# Side-chain changes in a minibinder against an Acidobacteriota cupin

The target was a cupin type-2 domain-containing protein from an Acidobacteriota bacterium.

Target sequence: MHPDAIPMVHMPGTPECFVMAAQQGDPGKEASILKMKGGAGCSVPWHWHPSTENIMMVSGTAHTAIKNEKPVQLSAGSFLSVPPQHVMNFVCVRECTLFVYTDGPFAIHYVDDAGKEITSDEALKKK

Starting minibinder: MLDEKEIRVLERILPKLEDYERRLAKGESPDEGRRYSPEEAKARRKALRKMIRALKRLIEREKRAR

Predicted starting complex, target first:
């Protein structure tokens, strides 16, 4: 498979409405660039990453917040840097396409309202 | 494969990343409500330079493939 043709797939542990493809690097091991797409209303509940997450919006509109900070709206051309271990959410208001650079392994850790780590099944509750 | 619109948006983001790096180099915080020690700023600048190089390579690759 050519690097330019890596298909976008759902990554386990993320909402099913998001698909992604590594553009450079292996997100399981090292710094990487992921292209991600989410459908309208696609939502990632409160979570954190062990690495810096640099978000680059290329289309659509998203709402995001770092817990205890002012929420922001992202649109095409927006850049947001989220430090490691900061709890955040992310919602595509309309279908969104974004690129995410992480400066180490991409991992996702969900938390409840008290900040206690919970499983992805608990966080994503598919009823 | 990125379409032309996506490539142009990424190209618009590049100067914002370079400005972010320059502000850290001047001892400024480009992030509202956050401060960085000199050590933290140095580490963030190093990571950001790697990101900028990676993003430039991605853009060039995608333009060549068109």
């Amino acid at each position: 498979m050519h690097p330019d043709a890596i298909p976008m797939v759902h990554m386990p542990g993320t909402p099913e409405c998001f698909v992604m493809a590594a553009q450079q690097g292996d997100p399981g091991k090292e710094a990487s660039i992921l292209k991600m797409k989410g459908g309208a209303g696609c939502s990632v509940p409160w979570h954190w990453h062990p690495s810096t997450e640099n978000i680059m919006m290329v289309s659509g509109t998203a709402h995001t917040a770092i817990k205890n900070e002012k929420p922001v709206q992202l649109s095409a051309g927006s850049f947001l840097s989220v430090p490691p271990q900061h709890v955040m959410n992310f919602v595509c208001v309309r279908e969104c396409t974004l690129f995410v650079y992480t400066d180490g392994p991409f991992a996702i850790h969900y938390v409840d309202d008290a900040g206690k780590e919970i499983t992805s099944d608990e966080a994503l509750k598919k009823k | 494969m990125l379409d032309e619109k996506e490539i142009r948006v990424l190209e618009r983001i590049l100067p914002k990343l370079e400005d972010y790096e320059r502000r850290l180099a001047k001892g400024e915080s480009p992030d509202e409500g956050r401060r960085y020690s000199p050590e933290e700023a140095k580490a963030r600048r190093k990571a950001l330079r790697k990101m900028i190089r990676a993003l430039k390579r991605l853009i060039e690759r995608e333009k060549r493939a068109r």

All structures and binding outcomes described here were predicted by computation, and none was measured.

## Trial 1: E6G/D31Q

The E6G/D31Q variant was predicted to bind much less tightly than the starting design. Binder E6, in the first helix, had formed a salt bridge with target K35, whereas glycine only grazed target V58. In the binder's loop, Q31 gained hydrogen bonds to the backbone of target F79 and S81. These apparently could not offset the lost charge pair, glycine's low helix propensity, or the contacts lost by binder R12 and L55.

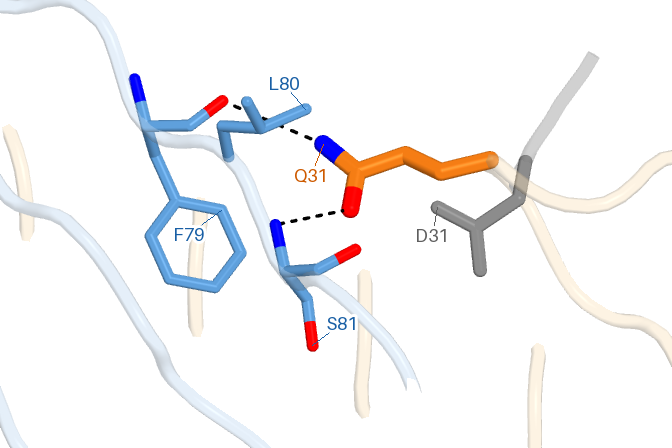
D31Q beside target F79, L80 and S81, with the old side chain in gray, the new one in orange and target residues in blue. These views use one predicted model apiece and draw its polar contacts as dashes; some don't hold up in repeat predictions, and the text doesn't count them.

## Trial 2: L10V/R44T

The modelled grip of L10V/R44T on the target loosened greatly. Binder L10, in the first helix, had rested against target V58 and F99; the shorter valine kept F99 but exchanged V58 for M56. In the second helix, threonine lost the hydrogen bond from R44 to target S81, probably for lack of reach. Binder R12 and K16 also lost their hydrogen bonds to the target backbone.

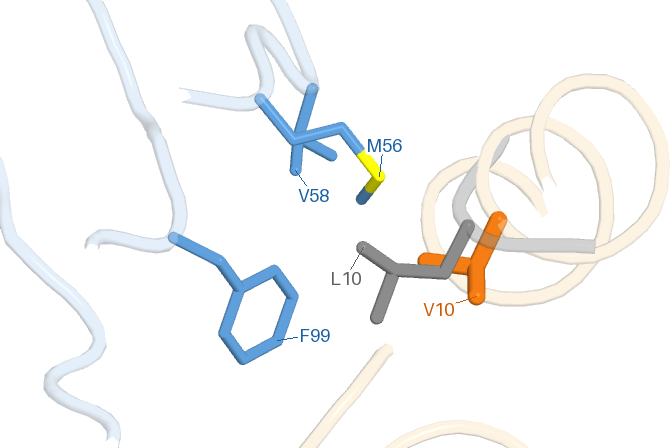
L10V with target M56, V58 and F99.

## Trial 3: M51W/L58N

In the predictions, M51W/L58N seemed to hurt binding severely, and no reliable bound arrangement emerged. Both positions lay in the binder's second helix, where M51 had contacted target N54, M56 and Y101, and L58 had contacted target Q23, I33 and F99. Tryptophan may have been too bulky, or asparagine too polar for its largely hydrophobic surroundings.

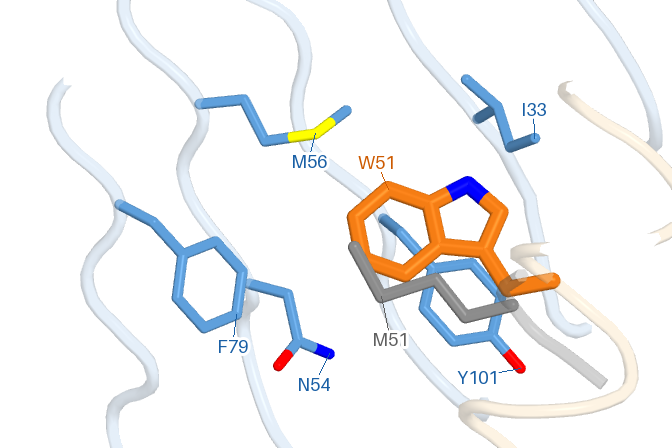
M51W with target I33, N54, M56, F79 and Y101.

## Trial 4: R12L/R34N

The probable result of R12L/R34N was a loss in predicted affinity. Binder R12 had donated a hydrogen bond to the backbone of target A76, which a leucine side chain cannot do. From the binder's loop, R34 had formed a salt bridge with target E69 and contacted S81 and P83. Neither replacement kept a stable contact, suggesting that arginine's reach and polar tip mattered at one or both positions.

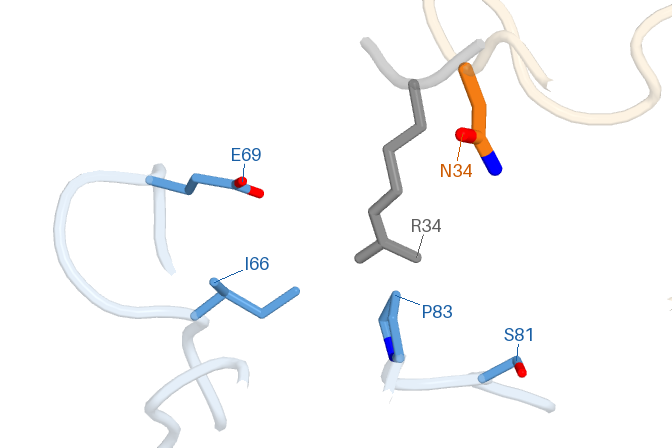
R34N with target I66, E69, S81 and P83.

## Trial 5: M1F/E62D

The M1F/E62D variant was expected to bind less tightly than the running best, still the starting design. At the binder's N terminus, phenylalanine lay against target D4, an acidic partner offering little to a hydrophobic ring. Shortening binder E62 removed a faint contact with target Q23. These small differences explained little, although the accompanying separation of binder L58 from target F99 may have contributed.

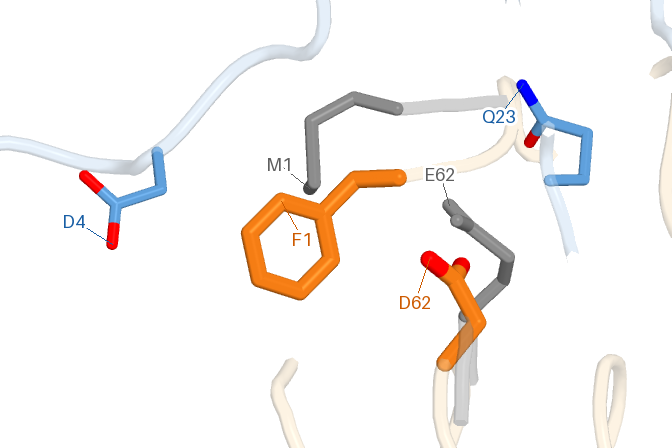
M1F/E62D with target D4 and Q23.

## Trial 6: L10I/R57Y

With L10I/R57Y, the computed grip loosened markedly. Like valine before it, isoleucine at binder position 10 contacted target M56 and F99 but not V58. Both residues branch close to the backbone and may have fitted less well than leucine. Binder Y57 lost the arginine's marginal contact with target Q24. Elsewhere, binder R12 lost its hydrogen bond and Y20 left target S81, although binder M1 and R44 gained contacts.

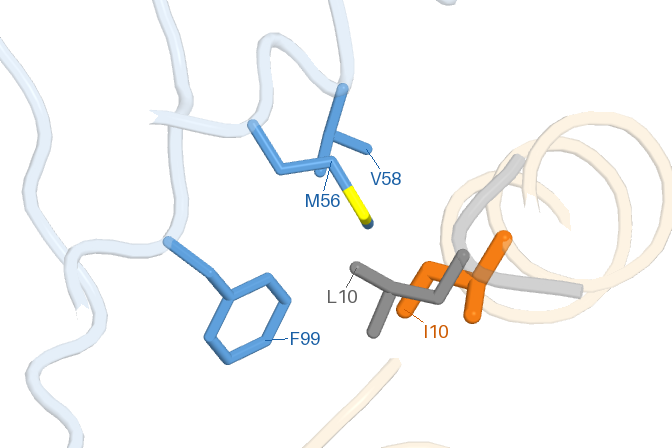
L10I with target M56, V58 and F99.

## Trial 7: R44K/R61Q

The R44K/R61Q pair appeared to harm predicted binding. Lysine preserved the charge at binder position 44 but not the hydrogen bond to target S81, so charge alone seemed insufficient for that contact. Near the end of the second helix, binder R61 had formed a salt bridge with target D4 and a hydrogen bond to the backbone of Q23. The shorter, neutral glutamine merely brushed target Q24.

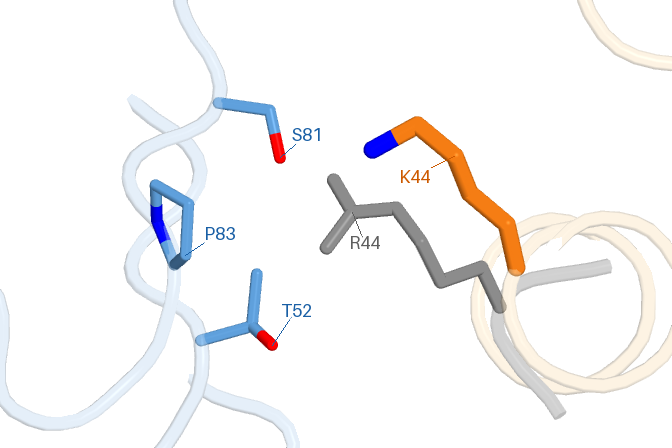
R44K with target T52, S81 and P83.

## Trial 8: E6T/L10M

For E6T/L10M, the prediction was a large loss in affinity, with no dependable placement of the binder. Threonine could not reproduce the salt bridge from binder E6 to target K35. One helical turn away, methionine remained hydrophobic but lacked the branched shape that L10 had presented to target V58 and F99. Either change could have been responsible.

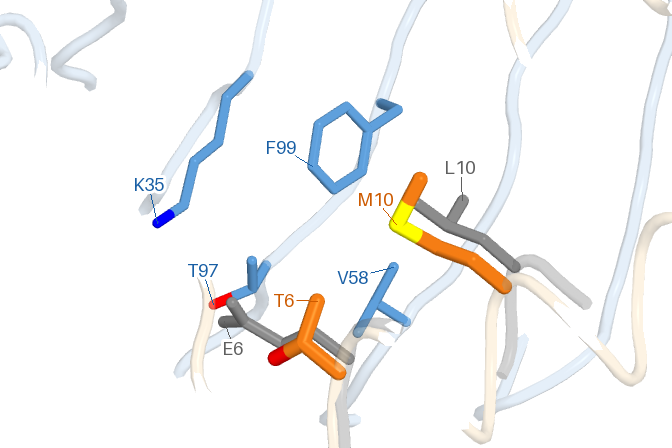
E6T/L10M with target K35, V58, T97 and F99.

## Trial 9: L17M/K50R

The L17M/K50R variant was predicted to bind more tightly than the running best. In the binder's first helix, L17 had touched target F79, and the longer, flexible methionine reached M56 as well. In the second helix, K50 had scarcely met target Y101, whereas arginine formed a salt bridge with D103. Binder I13 and M51 also gained contact with target F79. Fuller hydrophobic packing and the new charge pair were both plausible contributors, and both changes were carried forward.

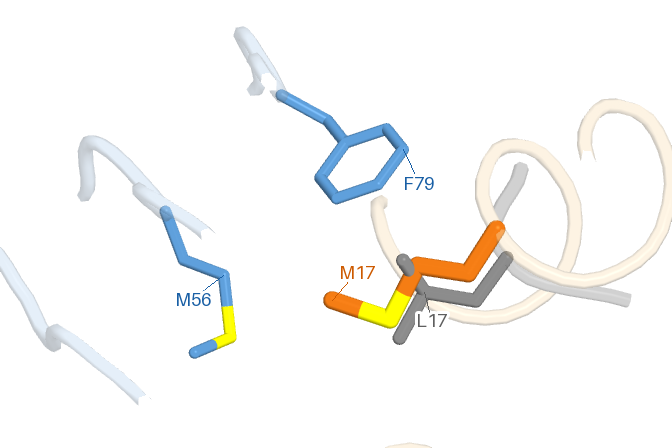
L17M with target M56 and F79.

## Trial 10: R22Q/A54S

The modelled grip of R22Q/A54S neither tightened nor loosened appreciably. Binder position 22 had no lasting target contact with either side chain. Binder A54 had lightly touched target Q24, I33 and Y101, and serine formed hydrogen bonds with Q24. These may have done little more than replace bonds to water. Neither change was retained.

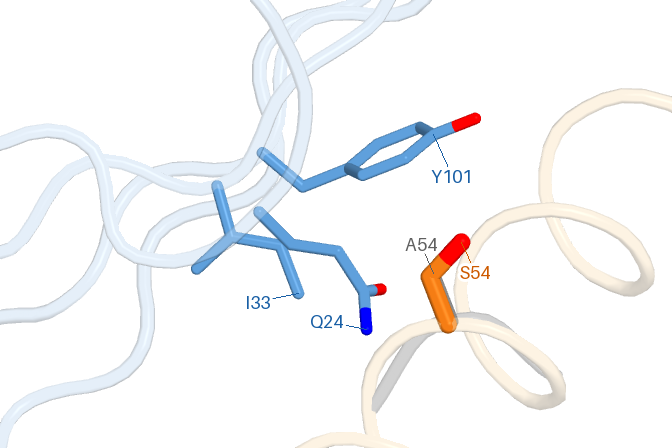
A54S with target Q24, I33 and Y101.

## Trial 11: E6L/I13K

The E6L/I13K pair seemed highly damaging to predicted binding and left the complex without a credible pose. Leucine removed the charge that binder E6 had paired with target K35. Binder I13 had sat against target M56, G77 and F79, where lysine would probably have buried a charge without a partner.

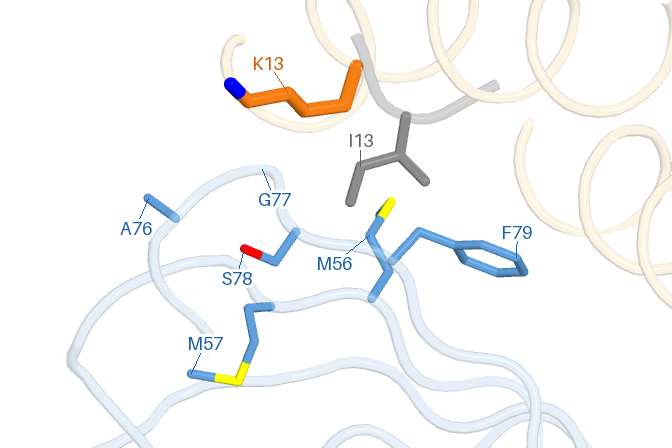
I13K with target M56, M57, A76, G77, S78 and F79.

## Trial 12: I13V/R34Y

The likely effect of I13V/R34Y was a steep fall in computed affinity. Valine, one carbon smaller than binder I13, still met target M56 and G77 but no longer F79, and binder L10 lost target V58. Tyrosine at binder position 34, like asparagine earlier, made no persistent contact and forfeited the salt bridge with target E69. The costs of looser packing and lost charge could not be separated.

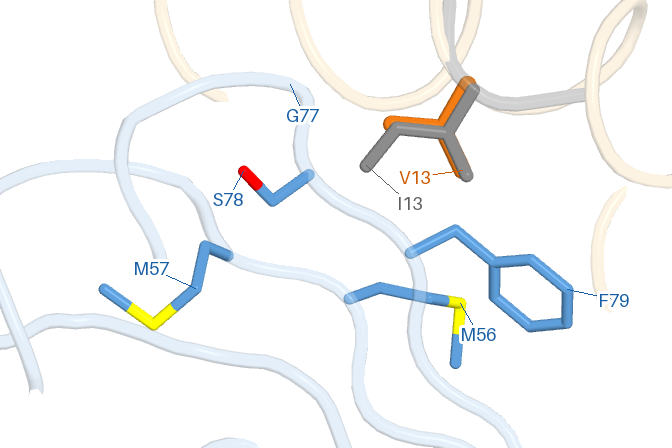
I13V with target M56, M57, G77, S78 and F79.

## Trial 13: L10D/R12I

The L10D/R12I variant was expected to bind far less tightly than the running best, and its position on the target was uncertain. Binder R12 had only skimmed target A76 and G77 in the running best, whereas L10 had nestled against M56, V58 and F99. Placing a charged aspartate on that hydrophobic surface was therefore the likelier cause, though it was not tested alone.

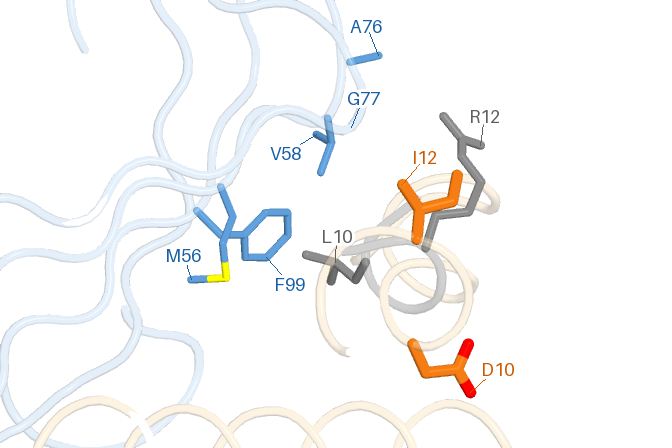
L10D/R12I, laid onto the earlier design's pose, with target M56, V58, A76, G77 and F99.

## Trial 14: A47N/A65G

The predicted grip tightened with A47N/A65G. In the binder's second helix, A47 had contacted target T52 and D103. Asparagine kept T52 and added a hydrogen bond to target N54, its amide apparently suiting this polar patch. Binder position 65, near the C terminus, made no sustained contact before or after. The new bond was the more evident explanation, although A47N was not isolated. Both changes joined the running best.

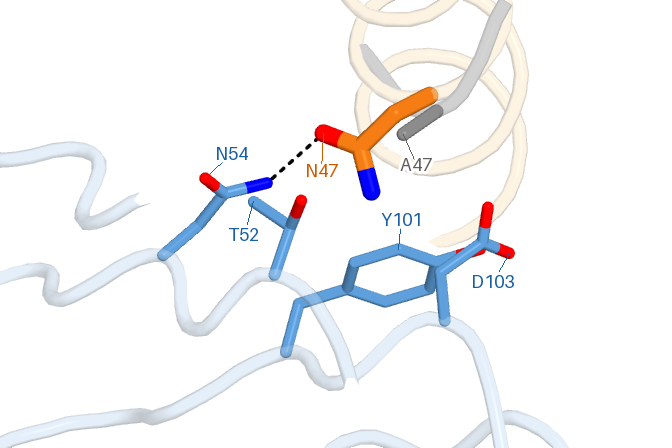
A47N with target T52, N54, Y101 and D103.

## Trial 15: R44Y/M51G

The R44Y/M51G pair seemed to weaken predicted binding. Tyrosine at binder position 44 preserved hydrogen bonding to target S81 and added packing against T52, S81 and P83, but removed a positive charge. Glycine gave up the packing of binder M51 against target N54, F79 and Y101. Binder A54 settled against target I33 and Y101, while binder M17 lost target M56. The aromatic ring's extra contacts did not suffice to improve the design.

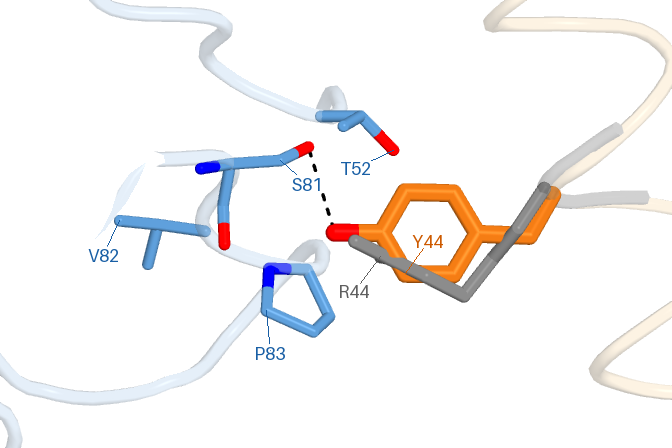
R44Y with target T52, S81, V82 and P83.

## Trial 16: L48V/M51G

With L48V/M51G, there was probably no real difference in predicted affinity. Shortening binder L48 left only a slight contact with target F79, and G51 again lost the methionine's packing. Binder R50 and A54 gained contact with target Y101, perhaps compensating. This tolerance of M51G pointed to R44Y as the likelier liability in the previous trial, although L48V complicated the comparison. Neither change was kept.

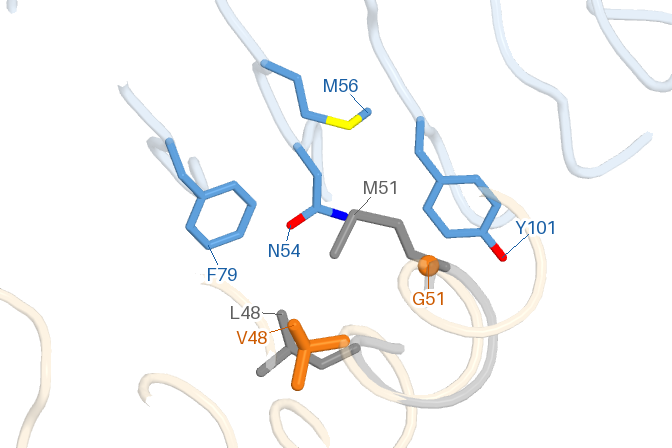
L48V/M51G with target N54, M56, F79 and Y101.

## The overall best design

The best design carried L17M/A47N/K50R/A65G. It was predicted to bind far more tightly than the starting design, with a confidently modelled interface.

Final sequence: MLDEKEIRVLERILPKMEDYERRLAKGESPDEGRRYSPEEAKARRKNLRRMIRALKRLIEREKRGR

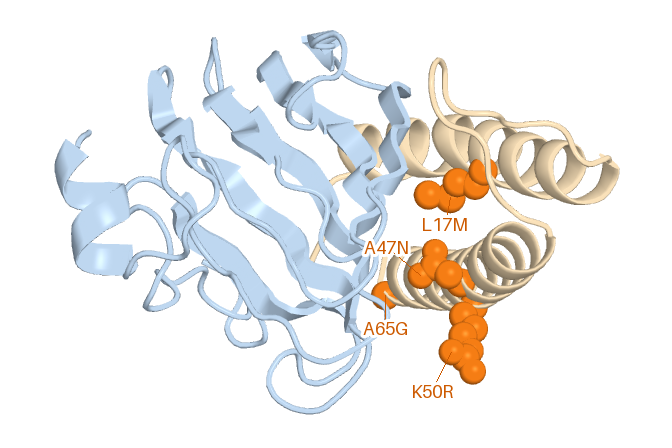
The whole final complex, with the target in pale blue, the binder in pale orange and side chains that differ from the start as orange spheres.

## What the predictions favored

The predictions favored hydrophobic side chains over the target strands bearing M56, V58, F79 and F99. Leucine at binder position 10, isoleucine at 13 and methionine at 17 covered this surface, supported by binder L2, V9, Y20, L55 and L58. Binder M51 also packed here but appeared dispensable, at least alongside L48V.

Around this core, the favored design paired binder E6 with target K35, binder R34 with target E69, and binder R50 with target D103. Hydrogen bonds ran from binder R44 to target S81, from binder N47 to target N54, and from binder R12, K16 and R61 to the target backbone.

Because changes were always paired, individual effects remained inferences. The predictions nevertheless argued against replacing binder E6, L10, I13, R34 or R44, even with similar residues where these were tried. They also disfavored charged side chains in the hydrophobic core, and a bulky residue at binder position 51 combined with a polar one at 58.